# A minibinder at the helix and strand surface of aspartate kinase

The starting design is an 89-residue minibinder that lays its β-strands against aspartate kinase from a Chloroflexota bacterium. All structures and changes in binding described here come from prediction, not experiment.

Target sequence: MEIRQRVREITVESGWALMKLEGVPDKPGIAAQVFGAVAKAGISVELILQNAGVNKVTDISFTVRQADAAATRRILESLKAAVGARKADSLERLYKVQVVGTGILNDPAYVGQMFKALGEAKVNILAIGTSEVRITCLVREADQSRAKSALNDAFQVGVAG

Starting binder: SDIKEVTAYLVVLDMDTYEFEESKVTVERGETVKVEALGSLFTATFELDDDGEVVVTPTKKGNNFFAIVLAFDKDGKLRFHQAFQFSNN

Predicted starting complex, target first:
């Protein structure tokens, strides 16, 4: 009963890419240099992911609109040597799936139910982010319909529709 | 901040197996607590430091994981949230 009170909508939107800069030295200022260059090119970044560092290196991942993927890839390739990164990479033509609700993080059951539902549906999550009003993940096209259905069922969204 | 303790929820999903685990731990100010999930394939340390800040240091082990951490003070106010991505390769 209470688990459904804050979820208002499950949305799916195409046109996203996940950009990666791999094997970045874990030093102050490198993330600012990368995101500064991306911002200077007029490219909007939405989700920023940092992986746990191993042997004093980390990965920087972030999402851009698909239309910006090629330009962003070129920026990352040009920065690779300067920041000491091992590889620039991207996953393209992705779908953004969101569980939308005000205060959604105030009860851990929402995140738990989202992960449980996506795991049981065998949805391959490629990126995830949280905010006060939504939990966002990126998936491949092959997973997007199944992800939406699993989340609608788990949160009882769209039952009447 | 004068936060003396937080209750932290760790929610982990393994993208290689689709196994899910939720863990809950209480961390007092000045304490460091280790949490393991999915048969110790995922571990993290939680700290509420002397300044009252929540610090989470996940360790990378084994599979591709996504994890979300939510930490609440004793009044139930959310003090920390972060999503983590891990990969063995």
């Amino acid at each position: 009963m209470e688990i459904r009170q804050r979820v208002r909508e499950i949305t799916v939107e195409s046109g996203w890419a996940l950009m990666k800069l791999e094997g970045v030295p874990d030093k102050p200022g490198i993330a600012a240099q990368v995101f500064g260059a991306v911002a200077k090119a007029g490219i909007s970044v939405e989700l920023i992911l940092q992986n746990a560092g191993v042997n004093k290196v980390t990965d920087i991942s972030f999402t851009v609109r698909q239309a910006d993927a090629a330009a962003t890839r070129r920026i990352l390739e040009s920065l690779k040597a300067a920041v000491g990164a091992r590889k620039a990479d991207s996953l393209e033509r992705l779908y953004k799936v969101q569980v939308v609700g005000t205060g959604i993080l105030n009860d851990p059951a929402y995140v738990g139910q989202m992960f449980k539902a996506l795991g049981e549906a065998k949805v391959n999550i490629l990126a995830i982010g949280t905010s006060e009003v939504r939990i966002t993940c990126l998936v491949r096209e092959a997973d997007q319909s199944r992800a939406k259905s699993a989340l609608n069922d788990a949160f009882q969204v769209g039952v009447a529709g | 901040s004068d936060i003396k303790e937080v209750t932290a929820y760790l929610v982990v999903l393994d993208m290689d197996t689709y196994e899910f685990e939720e863990s809950k731990v209480t961390v007092e100010r000045g304490e460091t607590v280790k949490v393991e999930a999915l048969g110790s394939l995922f571990t993290a340390t939680f700290e509420l430091d002397d300044d009252g800040e929540v610090v989470v240091t996940p360790t990378k082990k084994g599979n591709n994981f996504f994890a979300i951490v939510l930490a609440f003070d004793k009044d139930g106010k959310l003090r920390f949230h972060q999503a983590f991505q891990f990969s063995n390769n």

Binder strands 1 and 2 cover a target helix bearing Phe115. Strands 6 and 7 span the target's Leu105, Pro108 and strand from Ile125 to Thr130. Each variant is compared with the baseline, the best design so far. Edited residues are the binder's, and the partners they touch are the target's.

## The helix face

The first variant is L13Y+F72Y. Leu13 rests on the target's Phe115 and Gly119, and Phe72 on Asn106 and Pro108. The result is a predicted loss. Both tyrosines hydrogen-bond to the target backbone, Tyr13 at Val123 and Tyr72 at Leu105, so the contacts do not explain the setback.

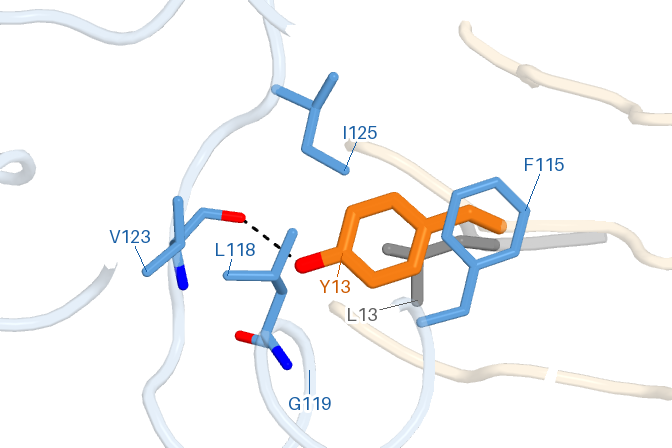
L13Y beside Phe115, Gly119 and Val123, with the old side chain gray, the new one orange and target residues blue. Throughout, dashed lines are the polar contacts of just the one model drawn; the description keeps to bonds found in a majority of the models.

Y18H+L70R replaces a tyrosine lying on Gly119 and Lys122 and a leucine against Leu105 and Pro108. It comes out far behind in the prediction, with no reliable placement of the binder. Arginine's charge may be unwelcome on that nonpolar patch, though the histidine could contribute.

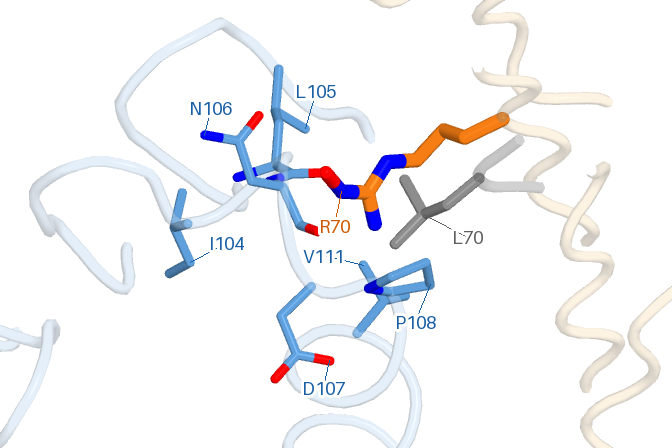
L70R near the target's Leu105, Pro108 and Val111.

Y18W+F66L changes Tyr18 again, along with Phe66, which covers Ile125 through Ile128. Predicted binding holds level, and the baseline stays. Trp18 adds Val123, while Leu66 trades Leu126 and Ala127 for Phe115. Position 66 apparently can do without a ring.

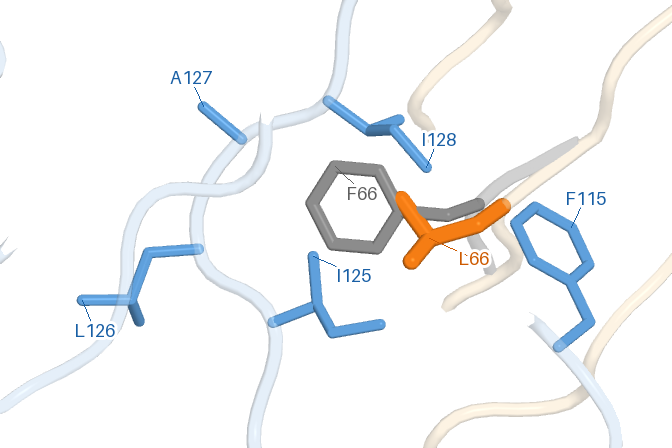
F66L with the target's Phe115, Ile125 and Ile128.

L13A+Y18W+K60W alters the two residues over Gly119, plus a lysine that grazes Val54. A large predicted loss follows. Ala13 retains only Phe115, and Trp60 meets Ala52 and Gly53. Since Trp18 was tolerated before, the lost packing at 13 or the bulk at 60 is the likelier cause.

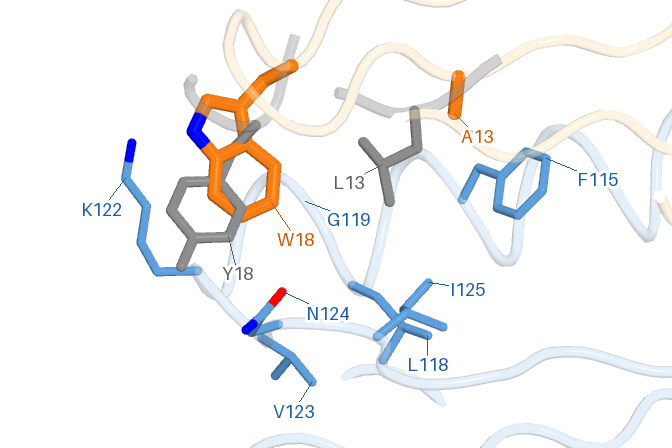
Y18W and L13A around the target's Phe115, Gly119 and Lys122.

## The Pro108 patch and the Ala52 loop

In Y9L+Q85S, the outgoing Tyr9 touches Pro108 and Gln85 touches Asn51. This variant falls behind in the prediction. Leu9 still reaches Pro108, but Ser85 only brushes its neighbors, perhaps being too short to pack there.

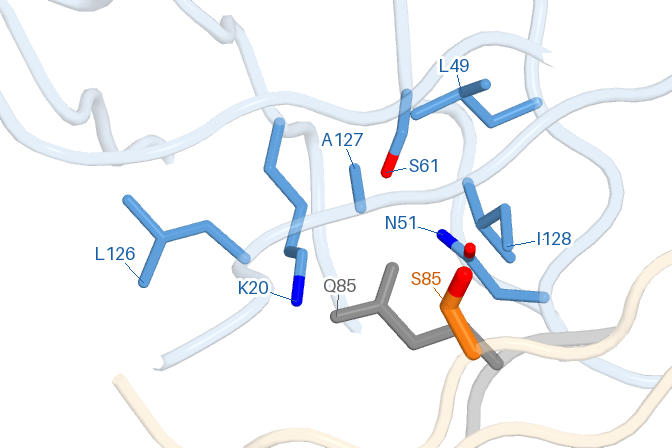
Q85S near the target's Asn51, Ala127 and Ile128.

Y9S+I68W removes the same tyrosine and an isoleucine seated among Val111, Phe115, Ile128 and Thr130. The predicted loss is large, and the complex has no dependable model. Tryptophan may overfill this enclosed site, although the serine's share is unknown.

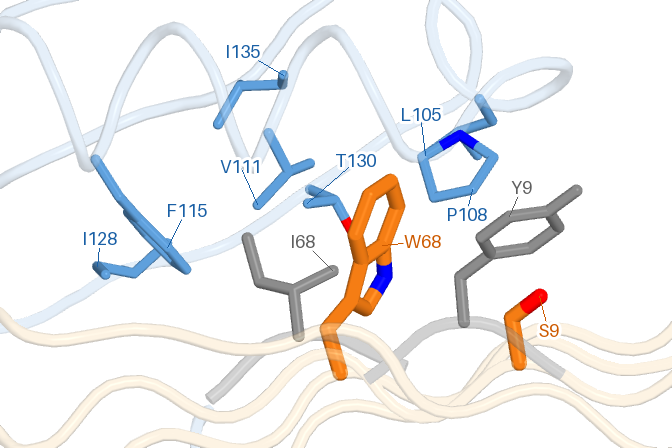
I68W and Y9S with the target's Pro108, Val111, Phe115 and Ile128.

Next comes P58A+L78F+F86H. Pro58 and Phe86 both lean on Ala52, and Leu78 on Leu105. The prediction puts it far behind. Phe78 keeps Leu105, but Ala58 and His86 hardly reach Ala52, suggesting a loosened hold on that loop.

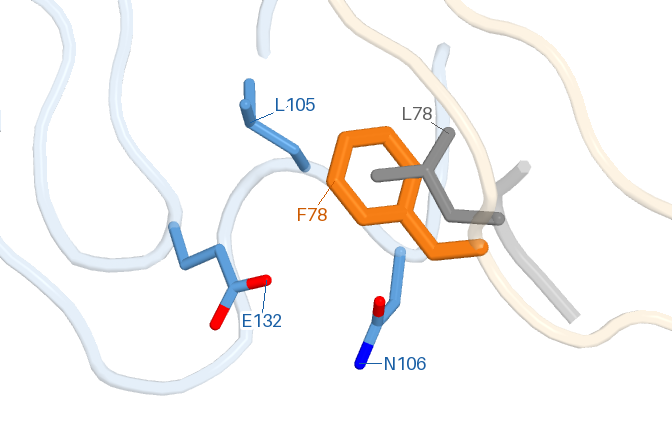
L78F beside the target's Leu105 and Asn106.

Y9Q+L70Y+L78M changes three residues that together cover Leu105 and Pro108. It brings a large predicted loss. Each replacement keeps its partners, yet binder Val11 loses Val111, and binder Ile68 and His81 stop packing on Thr130. The larger Tyr70 may prop the surfaces apart.

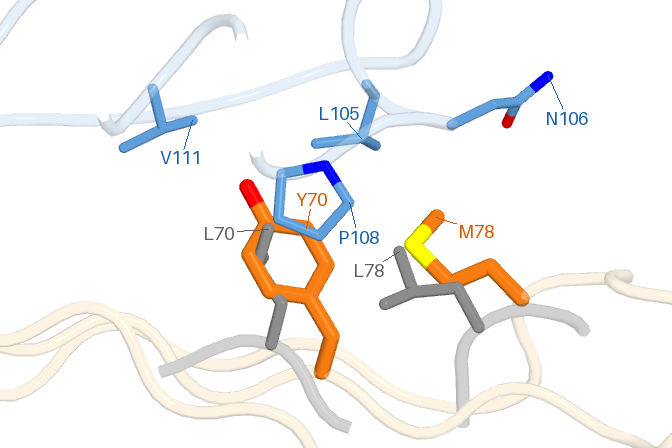
L70Y and L78M over the target's Leu105 and Pro108.

F20Y+F72W+L78E edits Phe20, which lies on Gly112, Phe115 and Lys116, together with Phe72 on Asn106 and Pro108 and Leu78 on Leu105. Here the design ends far behind in the prediction. Tyr20 loses Lys116, while Trp72 bonds to the Leu105 backbone. Glu78 gives up nonpolar packing and sits near the target's Glu132, where repulsion is plausible.

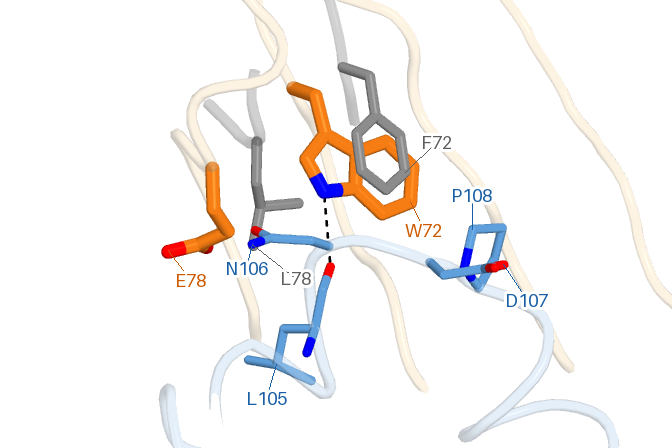
F72W and L78E with the target's Leu105, Asn106 and Pro108.

## The Asn124 loop and adjoining strand

L13Y+M15N+F72Y combines the first variant's edits with a change to Met15, which lies against Asn124 and Ile125. It comes out ahead in the prediction, and all three edits enter the baseline. Asn15 hydrogen-bonds to Asn124 and the Ile125 backbone. Tyr13 now bonds to the backbone of Leu118, Gly119 and Val123, and Tyr72 to that of Leu105.

Only M15N separates this variant from the first, so it makes the difference in this background. Its short amide probably suits the loop's polar groups and may help Tyr13 settle.

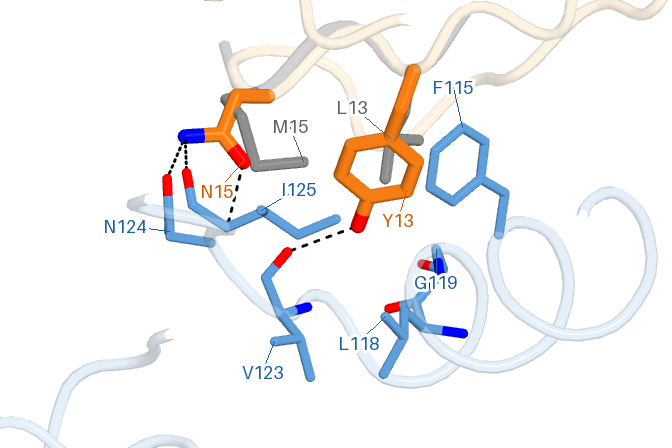
L13Y and M15N beside the target's Gly119, Val123, Asn124 and Ile125.

V11L+F66V+Q82E changes Val11 on Val111 and Phe115, Phe66 on the Ile125 strand, and Gln82 on Gln50. A predicted gain makes this the baseline. Leu11 and Glu82 keep the same partners, Val66 touches Phe115, Ile125 and Ile128, and binder Gln85 gains Ala127. More bulk at 11 and less at 66 may fit better around Phe115, but no edit is isolated.

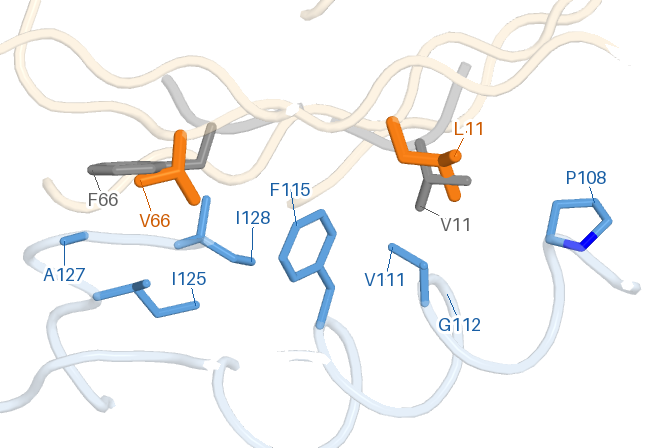
F66V and V11L around the target's Val111, Phe115 and Ile128.

V66A+Q85V trims that new valine and replaces Gln85, which now packs against Leu49 and Ala127 and shares a backbone hydrogen bond with Gln50. The pair gives a predicted gain and is carried forward. Ala66 touches only Ile125, Val85 keeps Leu49 and Ala127, and binder Ala83 gains a backbone bond to Asn51. Valine favors strands and suits these nonpolar partners, and the smaller side chains may ease the approach.

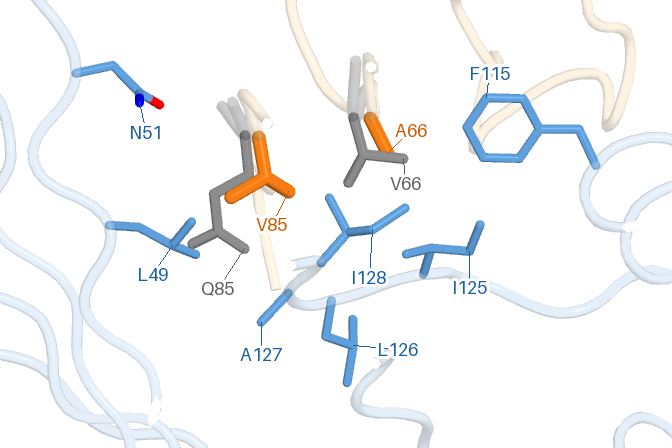
Q85V and V66A with the target's Leu49, Ile125 and Ala127.

## The hydrophobic center and its rim

Y9T+K60T+I68V shortens Tyr9 on Pro108, Lys60 near Val54, and Ile68 among Val111, Phe115, Ile128 and Thr130. The prediction is essentially unchanged, so the baseline stands. Thr9 keeps Pro108, Thr60 finds Ala52, and Val68 loses only Phe115. Backbone bonds to the target's Asn51 and Lys20 disappear, so small gains and losses may cancel.

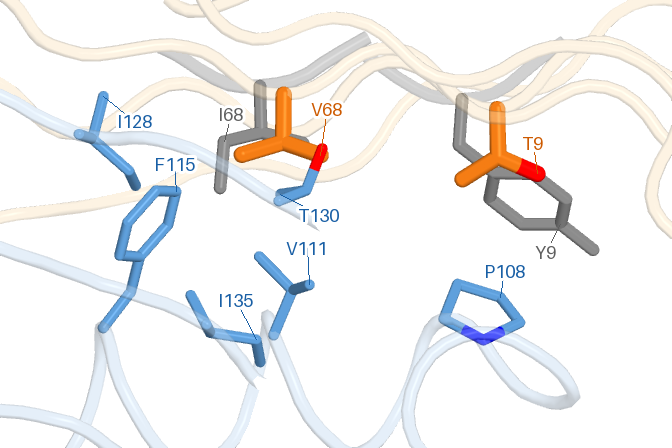
I68V and Y9T near the target's Pro108, Val111 and Ile128.

L11Q+Y13W replaces two residues on Phe115, including the tyrosine bonded to the target backbone. The predicted loss is large. Gln11 bonds to the Pro108 backbone but leaves Phe115, and Trp13 makes none of the tyrosine's hydrogen bonds. Both a polar group in the nonpolar center and the missing hydroxyl are likely costs.

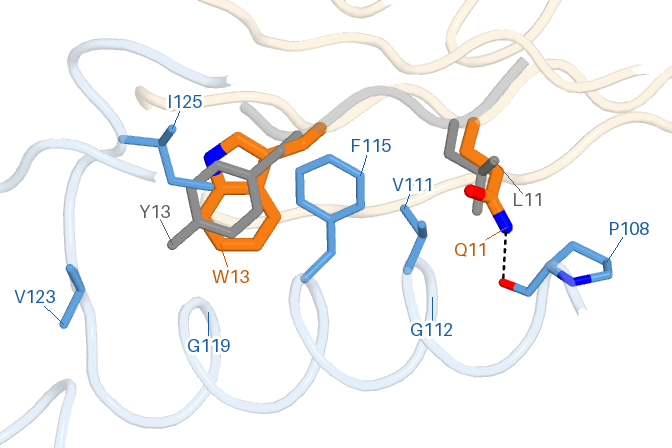
Y13W and L11Q against the target's Val111, Phe115 and Gly119.

Y9N+E82D+A83Q changes Tyr9 on Pro108, Glu82 at the fringe of Asn51 and Thr130, and Ala83, which touches Ile128 and bonds to Asn51. It draws level in the prediction and is not adopted. Asn9 keeps Pro108, and Asp82 has no lasting partner. Gln83 adds Leu49 and Gly129 but loses the Asn51 bond, possibly an even trade.

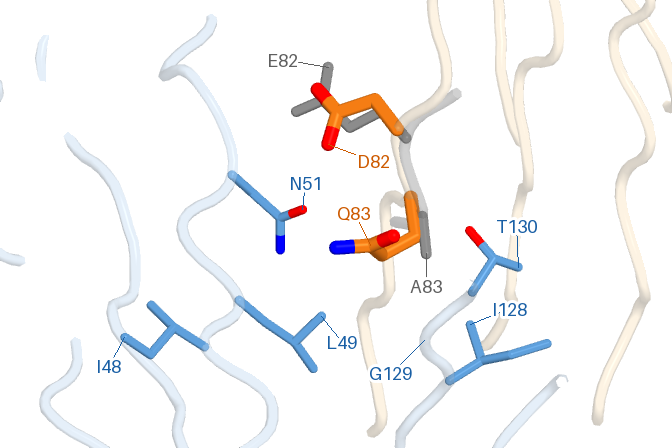
A83Q and E82D near the target's Leu49, Asn51 and Ile128.

## The whole interface

The best design carries V11L+L13Y+M15N+F66A+F72Y+Q82E+Q85V. It comes out far ahead of the start in the prediction, with a confidently modelled interface.

Final binder: SDIKEVTAYLLVYDNDTYEFEESKVTVERGETVKVEALGSLFTATFELDDDGEVVVTPTKKGNNFAAIVLAYDKDGKLRFHEAFVFSNN

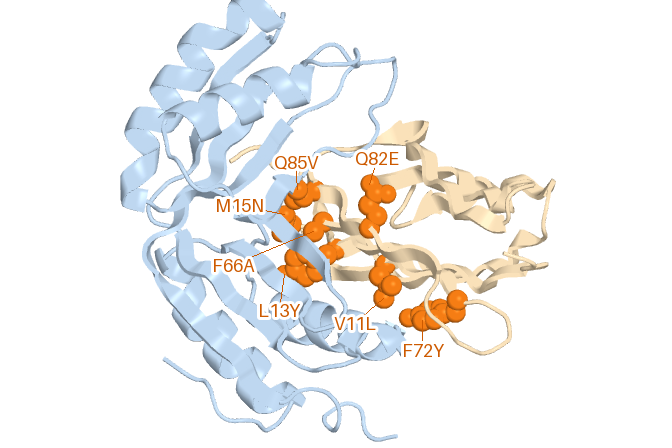
The final complex, with the target pale blue, the binder pale orange and side chains that differ from the start as orange spheres.

The predictions favor a nonpolar center, with binder Leu11, Phe20 and a modest aliphatic residue at 68 around the target's Phe115. Leucines at binder positions 70 and 78 cover Leu105, with Tyr72 bonded alongside. At the other end, the predictions favor binder Tyr13 together with Asn15, supplying hydrogen bonds around the target's Val123 to Ile125. They also favor a small residue at binder position 66 and valine at 85, while 9 and 82 appear more flexible.

The edits to avoid, though each was tested only in combination, are large rings at binder positions 68 and 70, charges at 70 and 78, a polar residue at 11, alanine or tryptophan at 13, and changes that loosen the hold on the target's Ala52.